The target is an HPt domain-containing protein from Eubacteriales.

Target sequence: MQRTDRAAFGISDFYEAVGGDLDEVIDRLEDLDMVKENLLDFSEDTAYAELTENLRKNDSKDAFRAAHTLKGICYTFGIGRLGDSAAAICEELRRGAFPTGEMTERLTKEYDLVIRAIGRLRDGR

Starting nanobody, numbered sequentially along the chain: QVQLVESGGGSVQAGGSLRLSCAASGTIDDLGIVGWFRQAPGKEREGVAALLIHLGKTYYADSVKGRFTVSLDNAKNTVYLQMNSLKPEDTALYYCAAVELRRGSRGRRGVYDYWGQGTQVTVSA

Predicted starting complex, target first:
Amino acid sequence: MQRTDRAAFGISDFYEAVGGDLDEVIDRLEDLDMVKENLLDFSEDTAYAELTENLRKNDSKDAFRAAHTLKGICYTFGIGRLGDSAAAICEELRRGAFPTGEMTERLTKEYDLVIRAIGRLRDGR
Amino acid sequence: QVQLVESGGGSVQAGGSLRLSCAASGTIDDLGIVGWFRQAPGKEREGVAALLIHLGKTYYADSVKGRFTVSLDNAKNTVYLQMNSLKPEDTALYYCAAVELRRGSRGRRGVYDYWGQGTQVTVSA
Repeated sequence: MQRTDRAAFGISDFYEAVGGDLDEVIDRLEDLDMVKENLLDFSEDTAYAELTENLRKNDSKDAFRAAHTLKGICYTFGIGRLGDSAAAICEELRRGAFPTGEMTERLTKEYDLVIRAIGRLRDGR
Repeated sequence: QVQLVESGGGSVQAGGSLRLSCAASGTIDDLGIVGWFRQAPGKEREGVAALLIHLGKTYYADSVKGRFTVSLDNAKNTVYLQMNSLKPEDTALYYCAAVELRRGSRGRRGVYDYWGQGTQVTVSA
């Protein structure tokens, strides 16, 4: 039985899967290996976990800081959908309100999408 | 609007050190990338170093790796470039520049949004 290699899951496939903008990132960073390295490191970043924990604790100050950090990382690397979810939460916290359940569900959905795509990028499949 | 002001330039003998400062007039949290650039007379401006604000990661041109270090003082809204083991080839006008993060920033290819006026570094043999 001959094993057929599937096409590798690369940086372009990652951005397609997450609905991001690879061209924007290339324009700013100019180094695809650097981009890939940072995307792989994103799964180890704590901003998402800090956001969800501080929302659970009703700590609006630290929740805002975490949301703002997550937004910044996402926009730096062209992950605009997850970034927008974090930005929306930032805006609610800035206004003195907490995000709705719908907003936090969207954040979790977009985060899971990105983490799964990073796993595929890491594995090449 | 963000204004960037460089300082710390001067004259030094080869092997010496200088620390450049890039003070931002607005909050540095709205910036994604701060870059250091240099331009020697008659040459094109070149990238020297970059700091990814929200990741805290730094990148360097090969010509300065191991000699230059970028750091951030968030409380002062200031990014530093520590330059050690300086060589005459490092003589140039040094600029800091920054990218402002926002959704839909595409269309500004390879361009930093804000630039300082520059500070002169002169290294004598």

All structures and binding effects described here are computed, and only experiments could confirm them.

## Trial 1: Leu55→Val

Leu55→Val, in the binder's CDR2, is expected to help. Like leucine, valine rests against target Ile73 and Phe77. Elsewhere, binder Ile33 gains contact with target Leu29, while binder Leu101 loses target Tyr75. The shorter side chain may fit this hydrophobic patch more comfortably, although its partners are unchanged. The variant becomes the parent sequence, the best design so far and the basis for comparison.

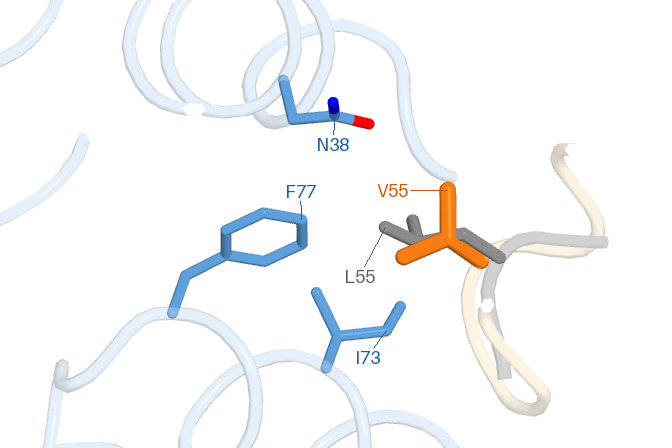
Binder Leu55→Val near target Asn38, Ile73 and Phe77, with the old side chain gray, the new one orange and target residues blue. Each close-up shows one of several predicted models, with close polar atoms joined by dashes; the text counts only contacts that most of the models share.

## Trial 2: Tyr59→Phe

The predicted effect of Tyr59→Phe in CDR2 is negative. Tyrosine lies against target Met34 and hydrogen-bonds to target Asn38, whereas phenylalanine keeps no lasting contact. Binder Ile33 and Val111 also lose contacts. The missing hydroxyl probably helps hold the ring in place, and Tyr59 is retained.

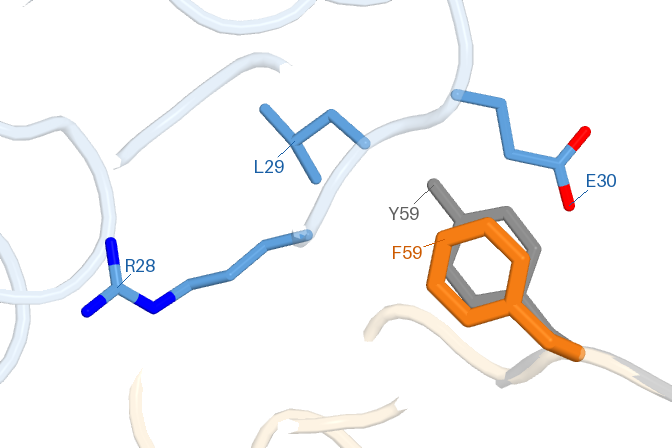
Binder Tyr59→Phe with target Arg28, Leu29 and Glu30, the old binder superimposed on the new pose.

## Trial 3: Asp29→Gln

Asp29→Gln in CDR1 is predicted to be harmless but brings no gain. Both residues only graze target His68, so the longer, uncharged side chain has little to act on. The parent sequence stays as it is.

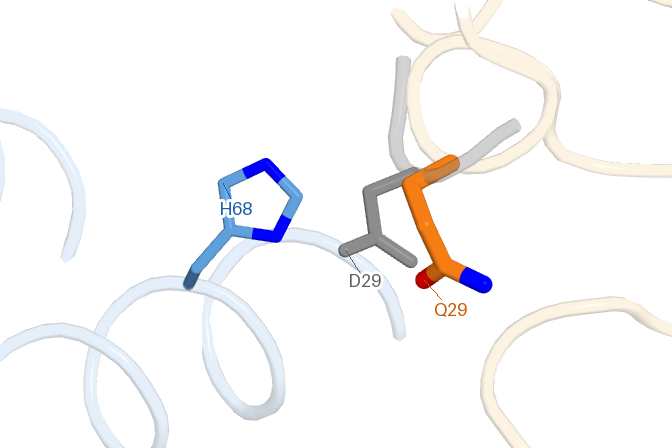
Binder Asp29→Gln beside target His68.

## Trial 4: Tyr59→Trp and Arg102→Asp

Combining Tyr59→Trp in CDR2 with Arg102→Asp in CDR3 ranks worse. Tryptophan keeps contact with target Met34, but hydrogen-bonds to target Asp31 instead of Asn38. Asp102 loses the arginine's faint contact with target Tyr75. As with Phe59, the missing bond to Asn38 is a plausible cause, though the charge reversal at binder position 102 may contribute. Neither substitution is kept.

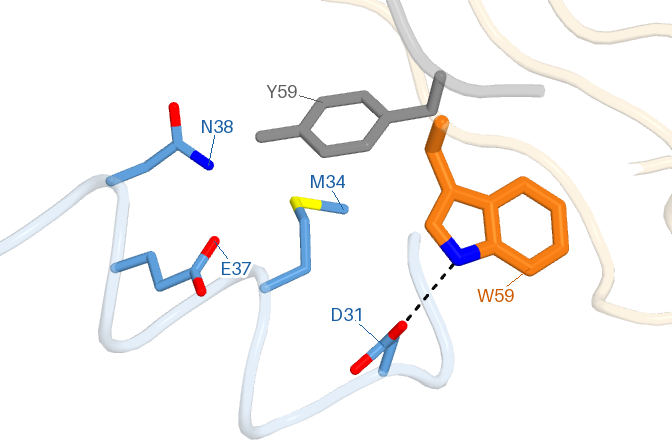
Binder Tyr59→Trp with target Asp31, Met34, Glu37 and Asn38.

## Trial 5: Lys57→Leu

Lys57→Leu in CDR2 is expected to hurt. Lysine forms a hydrogen bond with target Asn38 and a salt bridge with target Asp41. Leucine can form neither and settles against target Met34, while binder Tyr59 also loses its bond to Asn38. New contacts elsewhere, including a salt bridge from binder Asp30 to target Lys71, apparently do not offset the loss of this polar cluster. Lys57 remains.

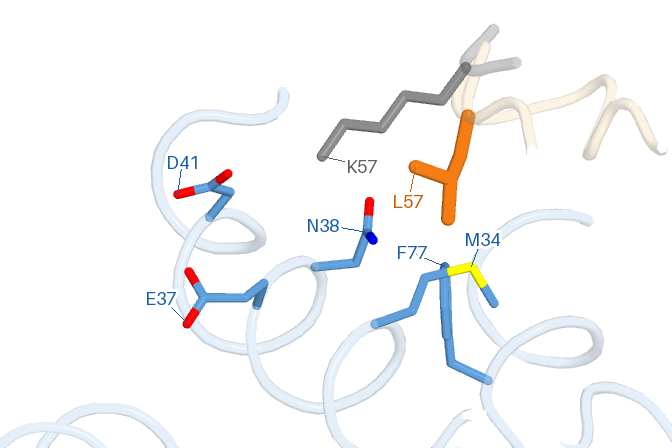
Binder Lys57→Leu with target Met34, Glu37, Asn38, Asp41 and Phe77.

## Trial 6: Asp29→Ser

With Asp29→Ser, the ranking is essentially unchanged. Serine skims target His68 as aspartate does, and binder Val55 loses contact with target Phe77 at no evident cost. Together with the glutamine result, this suggests that neither charge nor length matters much at this CDR1 position. The substitution is not adopted.

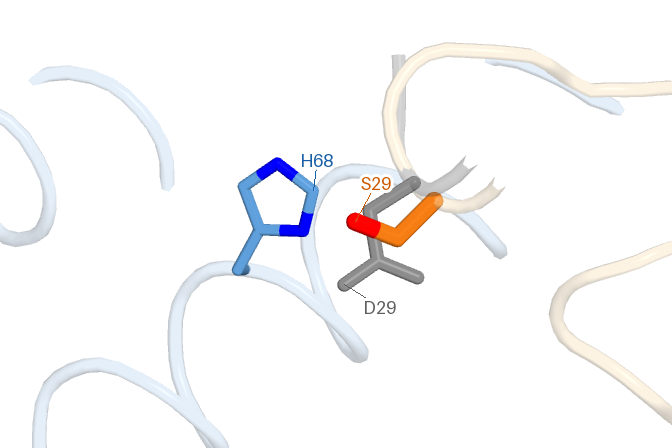
Binder Asp29→Ser beside target His68.

## Trial 7: Arg102→Phe

The predicted effect of Arg102→Phe in CDR3 is neutral. The new ring, like the arginine, only brushes target Tyr75. Binder Leu101 regains Tyr75, while binder Ile33, Val55 and Val111 lose contacts. The positive charge at this position appears dispensable, but the ring offers no advantage, and the parent sequence stands.

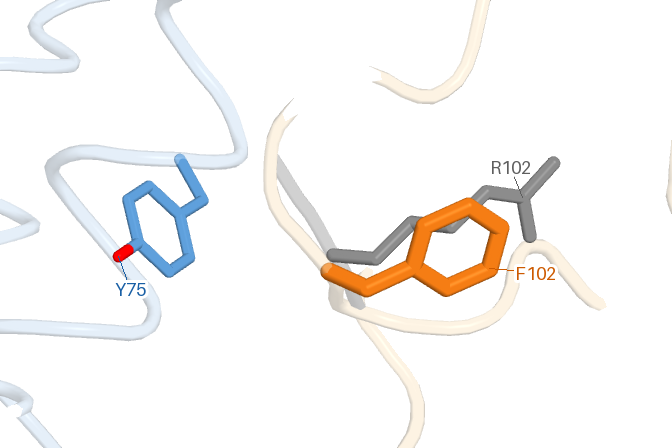
Binder Arg102→Phe beside target Tyr75.

## Trial 8: His54→Phe and Arg106→Gly

His54→Phe in CDR2 together with Arg106→Gly in CDR3 ranks better. Histidine contacts only target Gly72, whereas phenylalanine extends across His68, Thr69, Gly72 and Ile73. Binder position 106 has no persistent contact before or after. Binder Asp30 gains a hydrogen bond to target His68 and a salt bridge to Lys71, although binder Ile33 and Val111 lose contacts.

Glycine leaves an open spot on a helix surface, which a nonpolar ring can cover well. That may explain the gain, but the substitutions are not tested separately. Both enter the parent sequence.

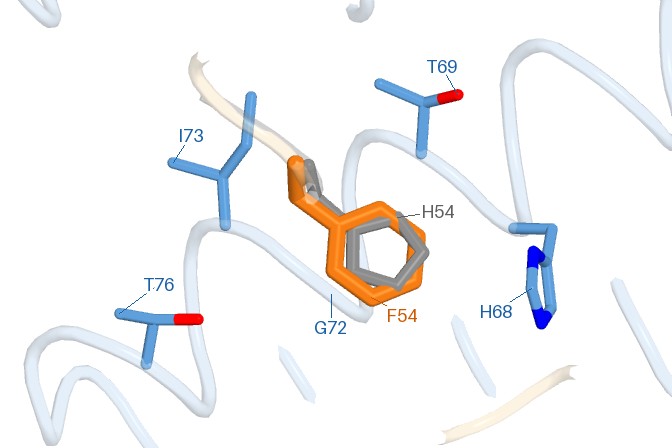
Binder His54→Phe with target His68, Thr69, Gly72, Ile73 and Thr76.

## Trial 9: Arg108→Tyr

Arg108→Tyr in CDR3 is expected neither to help nor to hurt. Arginine makes no stable contact here, and tyrosine reaches target Asp27 only marginally. The position seems peripheral in this design, and the substitution is not carried forward.

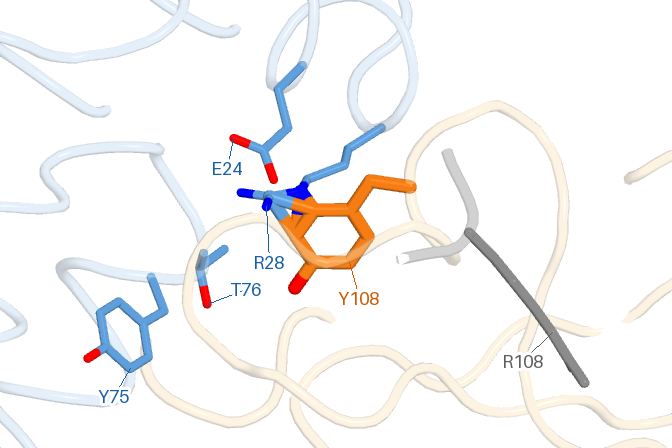
Binder Arg108→Tyr with target Glu24, Arg28, Tyr75 and Thr76, the old binder superimposed on the new pose.

## Trial 10: Leu52→Asp and Gly110→Lys

Leu52→Asp in CDR2 with Gly110→Lys in CDR3 is predicted to be very harmful. In the parent sequence, Leu52 sits against target Phe77, and Gly110 lies at the edge of target Asp27 and Arg28. The variant cannot be placed reliably on the target, so its contacts are unknown. Burying a carboxylate against a phenyl ring would be costly, and lysine could crowd the loop or repel Arg28. Either could be responsible, and both are discarded.

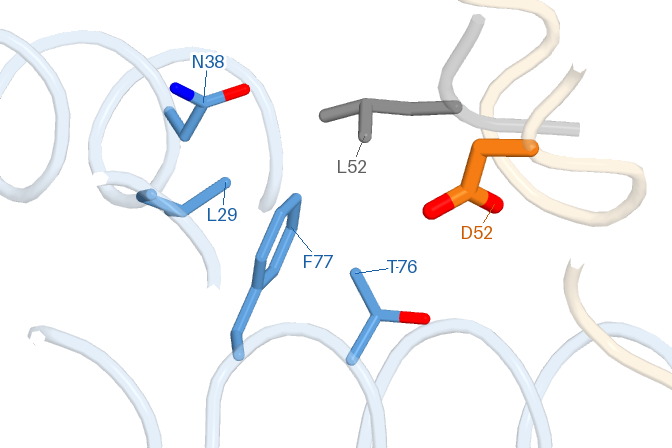
Binder Leu52→Asp with target Leu29, Asn38, Thr76 and Phe77.

## Trial 11: Gly32→Gln

Gly32→Gln in CDR1 is predicted to be helpful. Glycine has no regular contact, while glutamine lightly meets target Arg28, Tyr75 and Thr76. Binder Leu101 shifts from target Gly72 to Lys71, and binder Asp30 loses its bonds to target His68 and Lys71. Glutamine may fill a small gap, but these contacts do not clearly explain the gain. Gln32 joins the parent sequence.

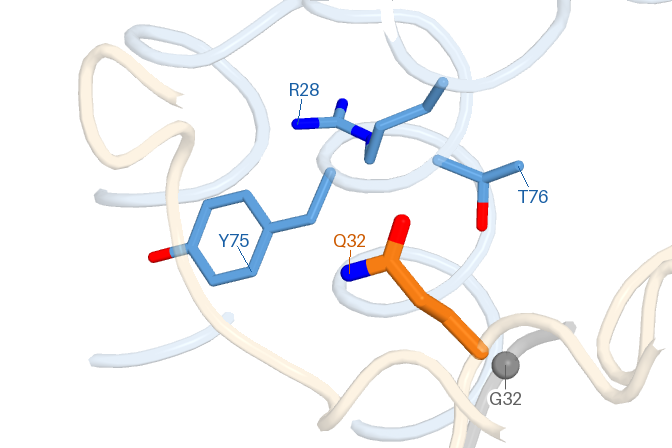
Binder Gly32→Gln with target Arg28, Tyr75 and Thr76.

## Trial 12: Lys57→Arg and Arg108→Tyr

The pair Lys57→Arg and Arg108→Tyr ranks far worse. Arg57 lies against target Met34, without the lysine's bonds to Asn38 and Asp41. Tyr108 hydrogen-bonds to target Glu30, replacing the arginine's slight contact with Asp27. Binder Leu52, Val55 and Tyr59 lose target Phe77, Ile73 and Met34, respectively. These changes suggest a shifted binding pose that displaces CDR2 from its usual partners. The parent sequence is unchanged.

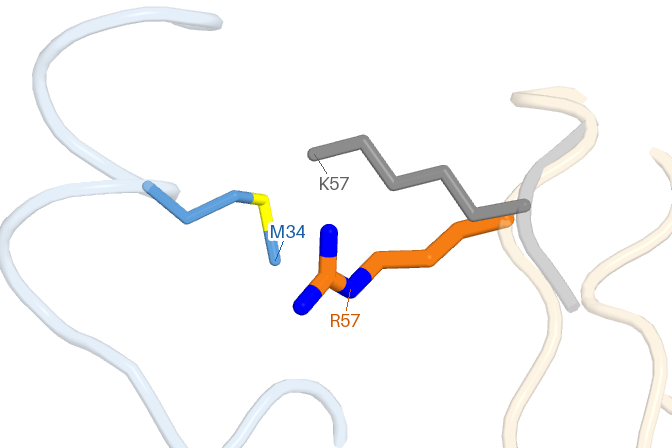
Binder Lys57→Arg with target Met34, the old binder superimposed on the new pose.

## Trial 13: Arg108→Tyr and Arg109→Tyr

For Arg108→Tyr with Arg109→Tyr, both in CDR3, the predicted effect is strongly negative. Binder position 108 stays in marginal contact with target Asp27, but Tyr109 loses the arginine's firmer contact with that residue. Binder Gln32 gains hydrogen bonds to target Thr76. Removing neighboring positive charges may weaken attraction to this acidic stretch of the target, though the share due to position 109 is not isolated. Both arginines stay.

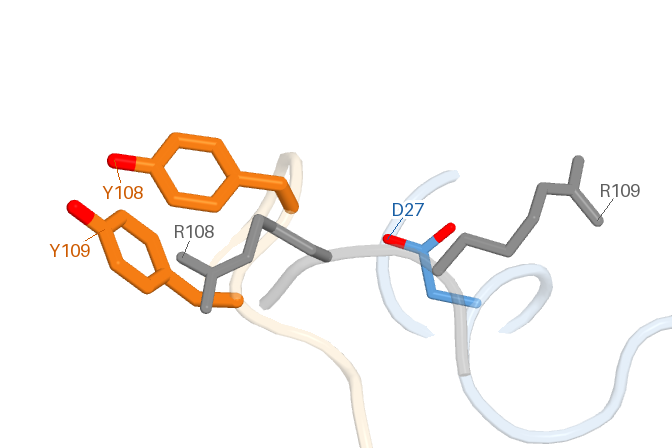
Binder Arg108→Tyr and Arg109→Tyr with target Asp27, the old binder superimposed on the new pose.

## Trial 14: Leu52→Asn and Leu101→Ile

Leu52→Asn in CDR2 with Leu101→Ile in CDR3 is expected to hurt substantially. Asn52 leaves target Phe77 and hydrogen-bonds to Thr76. Ile101 keeps target Lys71 but exchanges Tyr75 for Gly72. Binder Tyr59 loses its bond to target Asn38, while binder Gln32 gains bonds to target Gly72 and Thr76. The new hydrogen bonds seem a poor trade for nonpolar contact with the target's aromatic rings. The individual effects are unresolved, and neither substitution is kept.

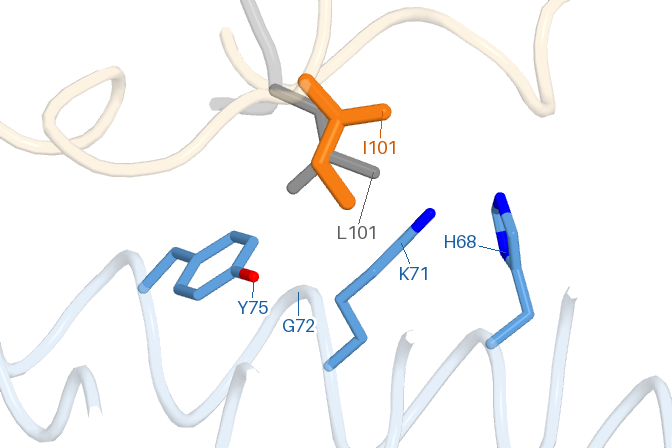
Binder Leu101→Ile with target His68, Lys71, Gly72 and Tyr75.

## Trial 15: Lys57→Arg

On its own, Lys57→Arg ranks about level with the parent sequence. Arginine preserves the hydrogen bond to target Asn38 and the salt bridge to Asp41, so either basic residue appears suitable. Arg108→Tyr is also neutral alone, albeit before Gln32 is present. The large drop in trial 12 may therefore arise from the combination, or from Tyr108 in the Gln32 background. Lys57 is retained.

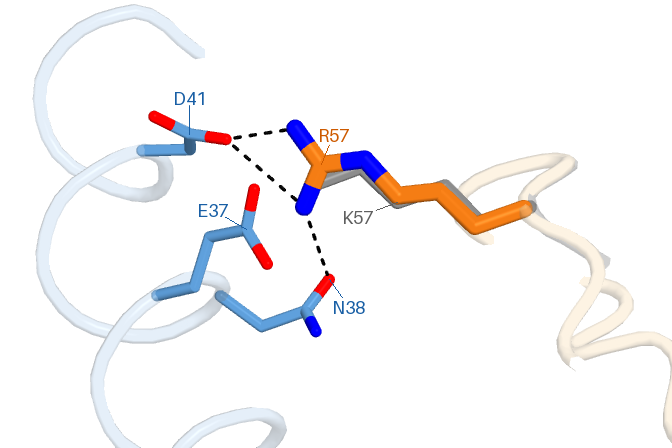
Binder Lys57→Arg with target Glu37, Asn38 and Asp41.

## Trial 16: Val55→Thr and Leu101→Arg

Val55→Thr in CDR2 with Leu101→Arg in CDR3 is predicted to be severely harmful. Threonine resembles valine in shape but is more polar, and it keeps target Phe77 while losing Ile73. Arg101 leaves target Lys71 and Tyr75 to form a salt bridge with Glu24, which also brings it close to the positively charged target Arg28. Binder Arg103 loses Tyr75 as well. Reduced hydrophobic contact and charge repulsion may both contribute, and the pair is dropped.

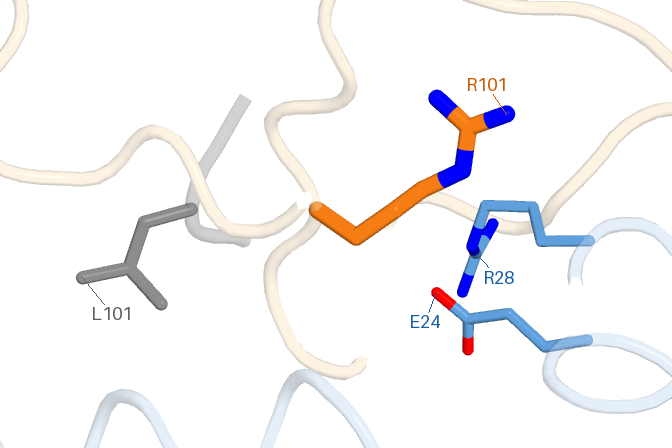
Binder Leu101→Arg with target Glu24 and Arg28, the old binder superimposed on the new pose.

## Final design

The best design is that of trial 11, carrying Gly32→Gln, His54→Phe, Leu55→Val and Arg106→Gly. It ranks far better than the starting nanobody, and its interface is predicted with confidence.

Final sequence: QVQLVESGGGSVQAGGSLRLSCAASGTIDDLQIVGWFRQAPGKEREGVAALLIFVGKTYYADSVKGRFTVSLDNAKNTVYLQMNSLKPEDTALYYCAAVELRRGSGGRRGVYDYWGQGTQVTVSA

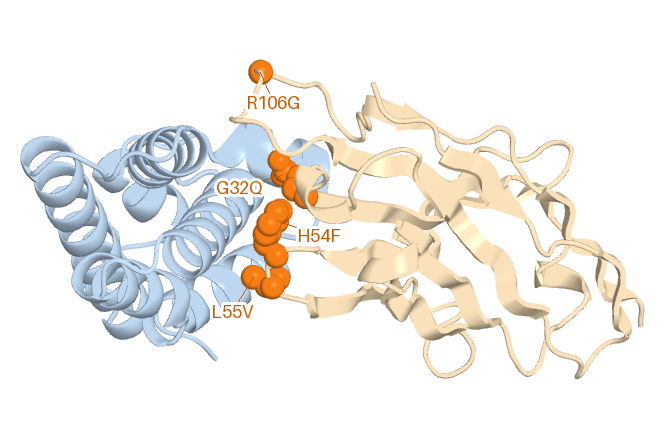
The final complex, with the target pale blue, the binder pale orange and side chains that differ from the start shown as orange spheres.

## What the predictions favor

The predictions favor a nonpolar CDR2 surface, with binder Leu52 against target Phe77, compact Val55 against Ile73 and Phe77, and the Phe54 ring over His68, Thr69, Gly72 and Ile73. Beside it, they favor lysine or arginine at binder position 57 for target Asn38 and Asp41, and tyrosine at position 59 for Met34 and Asn38.

In CDR3, the modelled interface uses binder Leu101 against target Lys71 and Tyr75, and Arg109 against Asp27. Binder Val99 contacts target Arg28, and binder Arg103 forms a salt bridge with target Asp84, but neither is varied. In CDR1, glutamine is preferred to glycine at position 32 for reasons that remain unclear. Binder positions 29, 102 and 108 tolerate the single substitutions tried.

The predictions disfavor replacements at binder positions 57 and 59 that lose the bonds to target Asn38. They also caution against polar or charged residues at binder positions 52, 55 and 101, a lysine at Gly110, and removing Arg108 and Arg109 together, although that evidence comes only from paired substitutions. Substitutions that are neutral alone need checking again when combined.